The target was a Sel1 repeat family protein from Panagrolaimus sp. PS1159.

Target sequence: MGGINEAQHALGLAYEYGIGINKDCQKAAKWYEKAVKKGFIASAYKLGELYSNGLGVEKSDIKAFYHFKFGADEGDTEAMINLANSYIIADGTEKL

Starting antibody Fv, numbered sequentially along each chain: VH: EVQLVESGGGLVQPKGSLKLSCAASGFTFSDFIMNWVRQAPGKGLEWVARIQTKSNSYATYYADSVKDRFTISRDDSQSMLYLQMNNLKTEDTAMYYCVRNRHYKYYSSNPEYKEYWGQGTLVTVSA VL: DIQMTQSTSSLSASLGDRVTISCRASQDIFNAVNWYQQKPDGTVKVLIYYSDTLQSGVPSRFSGSGSGTDYSLTISNLEQEDIATYFCQQRIDPPWTFGGGTKLEIK

The two are predicted to dock like this:
Amino acid sequence: MGGINEAQHALGLAYEYGIGINKDCQKAAKWYEKAVKKGFIASAYKLGELYSNGLGVEKSDIKAFYHFKFGADEGDTEAMINLANSYIIADGTEKL
Amino acid sequence: EVQLVESGGGLVQPKGSLKLSCAASGFTFSDFIMNWVRQAPGKGLEWVARIQTKSNSYATYYADSVKDRFTISRDDSQSMLYLQMNNLKTEDTAMYYCVRNRHYKYYSSNPEYKEYWGQGTLVTVSA
Amino acid sequence: DIQMTQSTSSLSASLGDRVTISCRASQDIFNAVNWYQQKPDGTVKVLIYYSDTLQSGVPSRFSGSGSGTDYSLTISNLEQEDIATYFCQQRIDPPWTFGGGTKLEIK
Repeated sequence: MGGINEAQHALGLAYEYGIGINKDCQKAAKWYEKAVKKGFIASAYKLGELYSNGLGVEKSDIKAFYHFKFGADEGDTEAMINLANSYIIADGTEKL
Repeated sequence: EVQLVESGGGLVQPKGSLKLSCAASGFTFSDFIMNWVRQAPGKGLEWVARIQTKSNSYATYYADSVKDRFTISRDDSQSMLYLQMNNLKTEDTAMYYCVRNRHYKYYSSNPEYKEYWGQGTLVTVSA
Repeated sequence: DIQMTQSTSSLSASLGDRVTISCRASQDIFNAVNWYQQKPDGTVKVLIYYSDTLQSGVPSRFSGSGSGTDYSLTISNLEQEDIATYFCQQRIDPPWTFGGGTKLEIK
């Protein structure tokens, strides 16, 4: 499915970094969520970062953990690094 | 053009061993997470094992039903995936599929990045 | 382990029908669910990934939906080639479990 979810990820980046539009992390999170829902796995890492830092969303180590874990298990090395940090903090692991 | 060809299946007695191979072609094998999935006759699909790429240290994952008996491995230089199966049981009888994960970053409408399944190789464990 | 339940193991329908196949997870899987088609000859291909994203080359009469624990695959305008068994698989947490499958037959 080329196009729509890649465009959703790109809109997330544009709002996160203010590329051609005013920076707005709340909108960035919404577009990353749409991209993840449409299966663009790399957006899971970005959304996890927003949850981890409370940027545009309410800070949640649990939600960050699950987004990073999904990305890591599917091969995203950046998500693997951030998942390891989540275990060290122990805030994102309820069932383990 | 992506091809995954399993081999090494056959008839084996309980407690025996067998090594399955999957020859990959038409893509950069070392870039993809690989899996084995099996299907017992008349039953559903069961994920068996996964192996990560080199960038994730070739980490391995196993279903509880095969842990400590099966070993997944890969040879990136030869584009080969393997499953060493030891101490086989009759419940291991199944068609074994080689499965390439889709790429996590490059979401594409062409076959370079999508999930692919081989045609399978049959393993029969019978007394 | 996350359990995936397809409560309907066999479904019979007529050509042209709209059918819906359900899949329930034992916990929230955050849309991390794929749908697979297995033809009678045993070949398997992915239809839908991440709840509702259609794999390219798959006919648009296939669609996915759902959230949380409840997911479904819908086939509109059923065709002869759609005779197959359909599986869901959760991708959030290993072991990456499949549902039991739903066998679709044409009346």

None of these binders was made or assayed; all structures and binding effects were predicted.

The light T53K mutant, set against the starting template, was predicted to be a much weaker binder. In CDR-L2, light T53 had rested against target K38 and hydrogen-bonded to its backbone. The mutant could not be placed reliably, so its contacts were unknown. A long, positively charged side chain may have been poorly tolerated beside target K37 and K38.

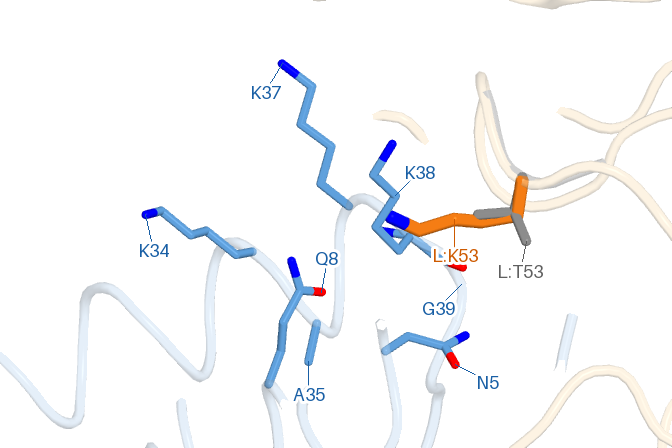
Light T53K near target K37, K38 and G39, with the old side chain gray, the new one orange and target residues blue. The close-ups each come from a single predicted structure, whose polar contacts are dashed; the text follows the consensus of the predictions, so the two can differ.

The light T53I mutant's modelled grip on the target was looser than before. Isoleucine is branched like threonine but lacks a hydroxyl to offer the backbone of target K38. The binding geometry was again uncertain, but the two swaps together suggested that a small polar residue suited this site, and the template kept light T53.

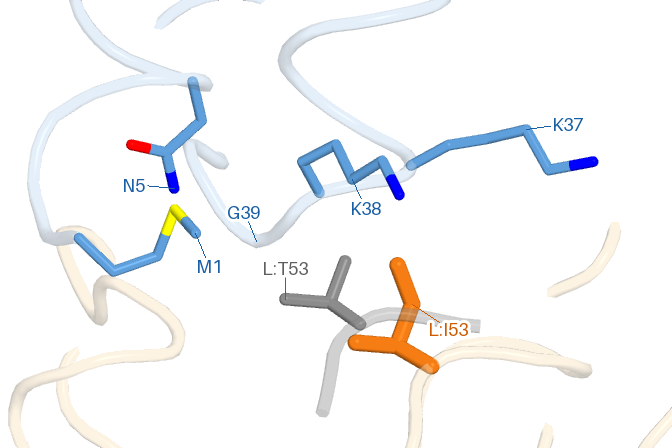
Light T53I beside target K37, K38 and G39.

For heavy R50N, computed binding to the target was much lower. Heavy R50, in CDR-H2, had formed a salt bridge with target E74 and a hydrogen bond to the backbone of target D73. No dependable structure emerged for the mutant, but the shorter, neutral asparagine presumably could neither reach as far nor complement this acidic patch.

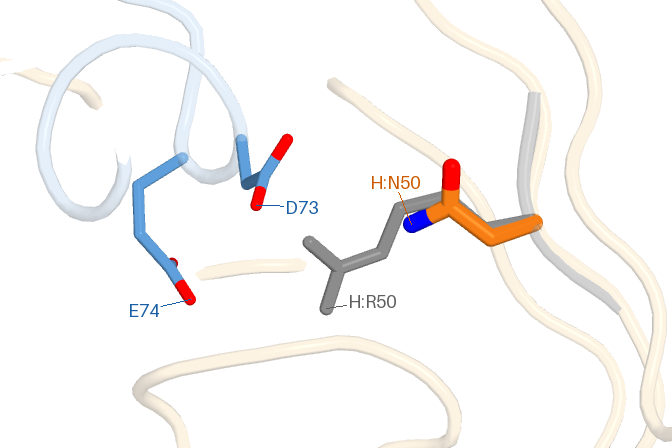
Heavy R50N with target D73 and E74.

Heavy S55G was expected to leave binding about as it was. This CDR-H2 position only grazed target T77, whether as serine or glycine. A new contact between heavy Y104 and target A42 brought no evident benefit, and the swap was not kept.

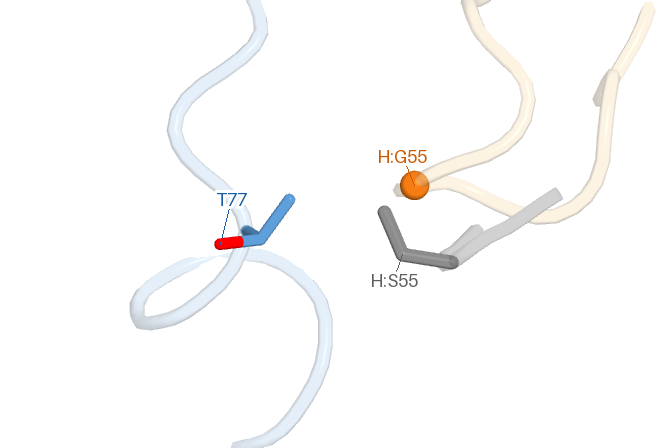
Heavy S55G next to target T77.

Mutant heavy S55H showed essentially no change in predicted affinity. The larger histidine also made only glancing contact with target T77. Since both removing and enlarging the side chain were tolerated, the position appeared to contribute little, and serine stayed.

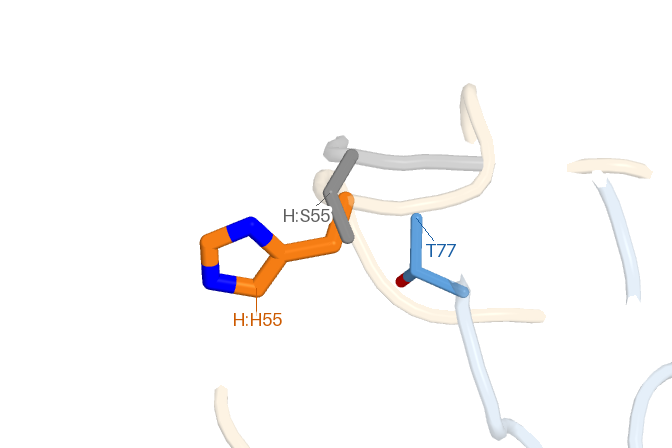
Heavy S55H next to target T77.

With light D52W, modelled affinity was sharply lowered relative to the template. Light D52, in CDR-L2, had formed a salt bridge with target K38. Tryptophan removed the negative charge and added a bulky ring near the target's lysines. Either change could have been responsible, and the mutant's placement was too uncertain to tell them apart.

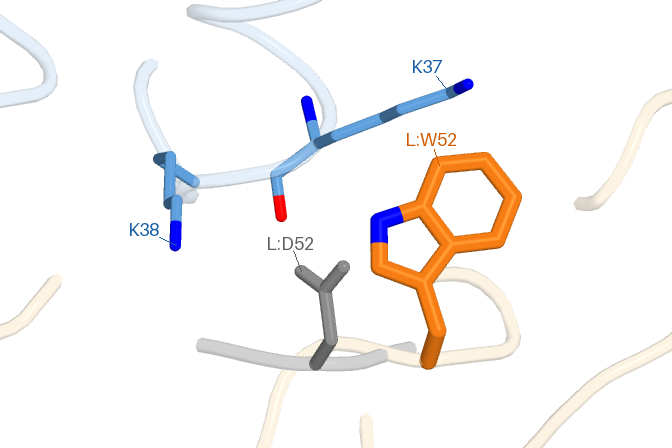
Light D52W with target K37 and K38.

The light S56G mutant, compared with the template, was predicted to be an equivalent binder. Although also in CDR-L2, this position made no lasting contact with the target before or after the swap, which probably explained the indifference. The template was unchanged.

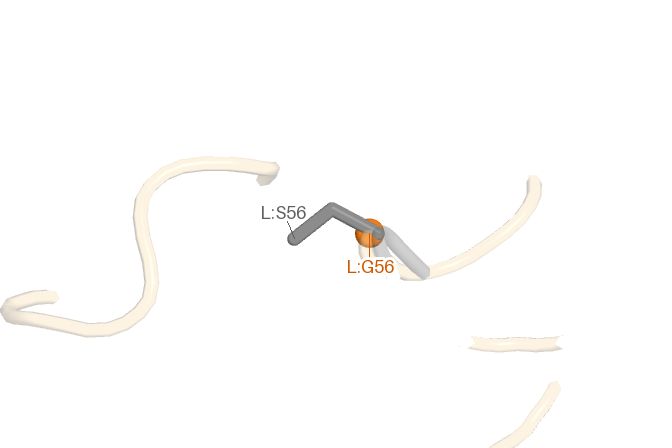
Light S56G, with no target residue close enough to be drawn.

The heavy Y107D mutant's computed grip on the target was far tighter than before. In CDR-H3, heavy Y107 had lain against target F40, whereas the aspartate merely brushed target M1, I4, N5 and K38. Elsewhere, light N31 gained a hydrogen bond to target E33, and light T53 settled against target K37. The aspartate's own faint contacts did not explain so large an effect. A small acidic residue may have suited the neighborhood of target K38, or allowed the light chain to seat better. This mutant became the template.

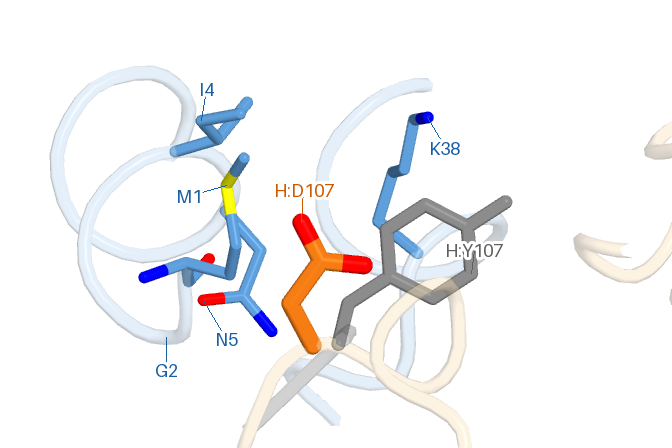
Heavy Y107D among target M1, I4, N5 and K38.

For heavy Y104K, predicted binding was much lower than for the new template. Heavy Y104, also in CDR-H3, had shared a backbone-to-backbone hydrogen bond with target I41 and leaned on target G75. Lysine kept that bond but lay against target I41 and D76 instead, without forming a salt bridge. Contacts were added elsewhere, from heavy Y106 and D107 to target N5 and from light D93 to target K69, so the loss had no obvious structural cause. Holding an unpaired charge against the hydrophobic target I41 may have been costly.

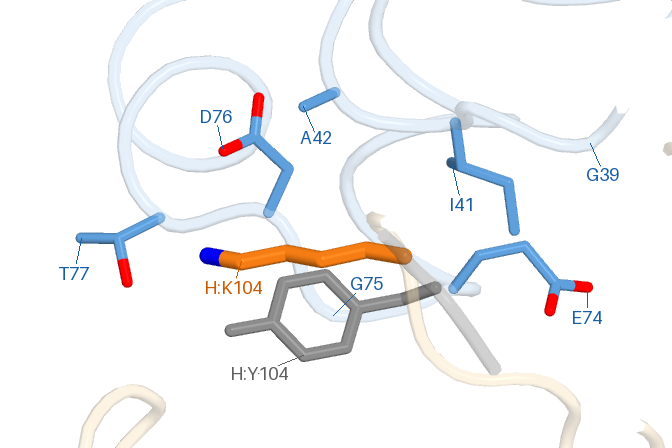
Heavy Y104K with target I41, G75 and D76.

Heavy Y104N was expected to improve binding greatly. Asparagine preserved the main-chain bond with target I41, nestled against that residue and added a hydrogen bond to the backbone of target G75. Heavy R102 also came into contact with target G39. Because lysine had touched target I41 too, the likelier source of the gain was a compact, neutral amide able to pair with the target backbone. The swap joined heavy Y107D in the template.

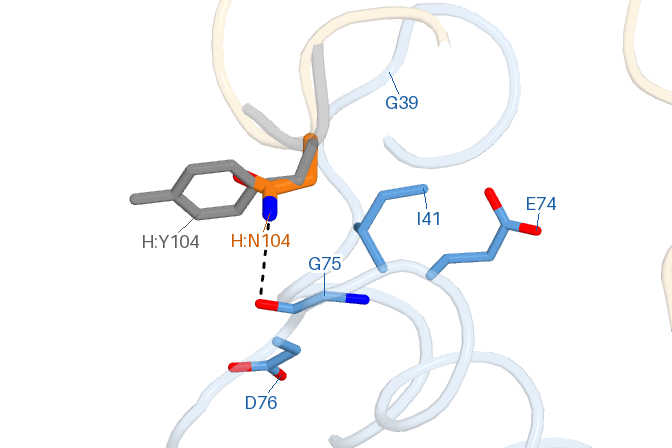
Heavy Y104N with target G39, I41 and G75.

Mutant light D93V showed a gain in computed affinity. In CDR-L3, light D93 had contacted target Y66 and formed a salt bridge with target K69. Valine gave up the charge pair but fitted against both residues, and neighboring light P94 now met target K69 as well. Nonpolar contact with the tyrosine ring and the lysine's hydrocarbon stem was apparently worth more than the salt bridge. The swap was carried forward.

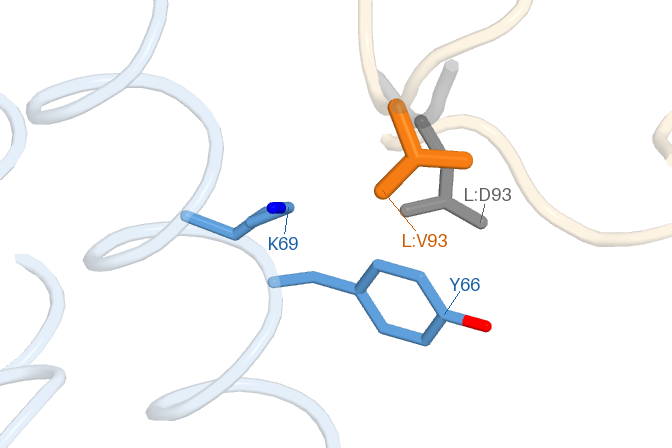
Light D93V beside target Y66 and K69.

With heavy D107Y, which restored the original residue, predicted affinity was lowered relative to the template. The aspartate had by then come to rest against target N5, while the returning tyrosine only skimmed target G2 and N5 and did not recover its contact with target F40. A new hydrogen bond from heavy N104 to the backbone of target E74 did not make up the difference. Aspartate, preferred in both backgrounds, was retained.

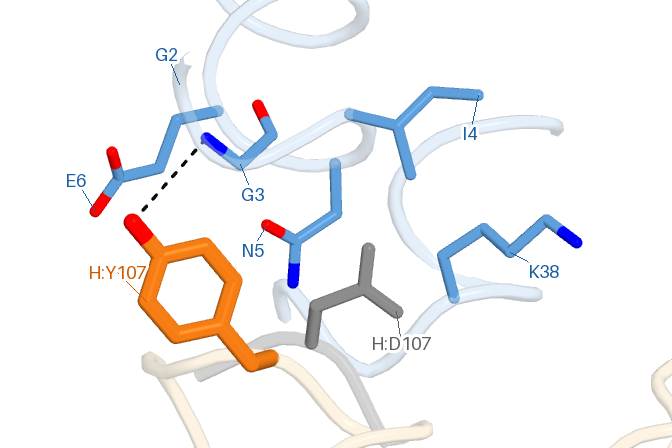
Heavy D107Y near target G2, N5 and K38.

The heavy K105R mutant, set against the template, was modelled as an equivalent binder. Both residues at this CDR-H3 position used their main chain to hydrogen-bond with target N5 and the backbone of target G39, which may explain why the exchange mattered little. Arginine additionally touched target F40, to no clear advantage, and lysine stayed.

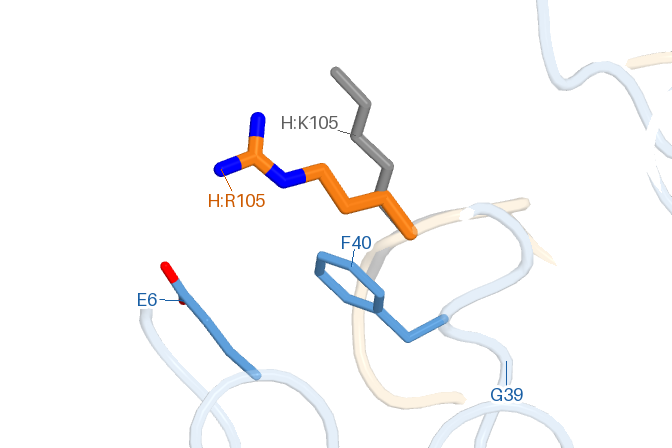
Heavy K105R with target E6, G39 and F40.

The heavy N56D mutant's predicted grip on the target was far looser than before. Heavy N56, in CDR-H2, had hydrogen-bonded to target T77 and the backbone of target G75 while sitting against target T77 and M80. Aspartate kept only the contact with M80. Heavy Q52 and R102 also lost their bonds to the backbones of target A72 and V36, respectively, and heavy Y61 no longer pressed on target D73. New hydrogen bonds from heavy Y106 to target N5 and from light T53 to target K37 did not compensate. Aspartate resembles asparagine in shape, so the likely causes were the missing hydrogen-bond donor and a negative charge close to target D73, E74 and D76.

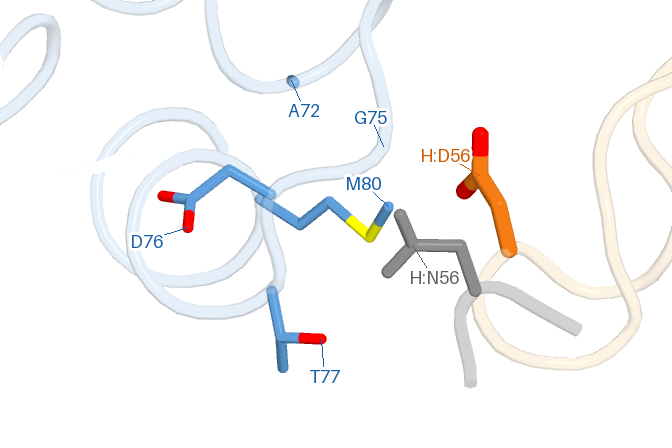
Heavy N56D with target G75, D76, T77 and M80.

For light F30L, computed binding to the target was steady. In CDR-L1, leucine lay against target K63, Y66 and H67 just as phenylalanine had, suggesting that hydrophobic bulk sufficed without an aromatic ring. The swap was not adopted.

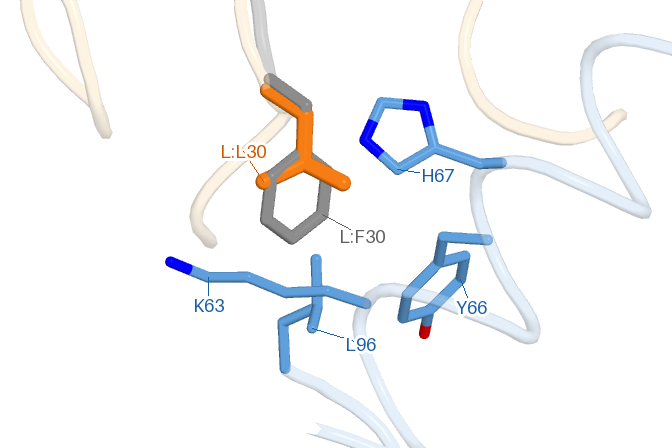
Light F30L against target K63, Y66 and H67.

The best design overall was heavy Y104N + heavy Y107D + light D93V. It was predicted to bind far better than the starting Fv, with a confidently modelled interface.

Final sequence: VH: EVQLVESGGGLVQPKGSLKLSCAASGFTFSDFIMNWVRQAPGKGLEWVARIQTKSNSYATYYADSVKDRFTISRDDSQSMLYLQMNNLKTEDTAMYYCVRNRHNKYDSSNPEYKEYWGQGTLVTVSA VL: DIQMTQSTSSLSASLGDRVTISCRASQDIFNAVNWYQQKPDGTVKVLIYYSDTLQSGVPSRFSGSGSGTDYSLTISNLEQEDIATYFCQQRIVPPWTFGGGTKLEIK

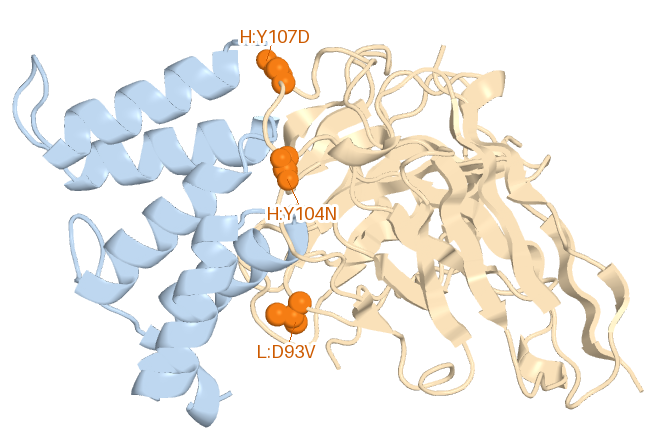
The whole final complex, with the target pale blue, the binder pale orange and side chains that differ from the start as orange spheres.

The predictions favored a binder that met the target's acidic stretch from D73 to D76 with well-placed positive charge and hydrogen-bond donors: arginine at heavy 50 for target E74, and neutral asparagines at heavy 56 and 104 for the backbone of target G75. Heavy Q52, Y61 and N101 and light R91 also engaged this region but were never varied. Near target K37 and K38, the models preferred small acidic or polar residues, namely aspartate at light 52 and heavy 107 and threonine at light 53. Along the target helix bearing Y66 and K69, they favored nonpolar surface, with valine at light 93 and either phenylalanine or leucine at light 30. Heavy 55, heavy 105 and light 56 tolerated the swaps tried without gain.

The predictions argued against lysine at light 53 or heavy 104, isoleucine at light 53, large aromatics at light 52, heavy 104 or heavy 107, a short neutral residue at heavy 50, and an acid at heavy 56.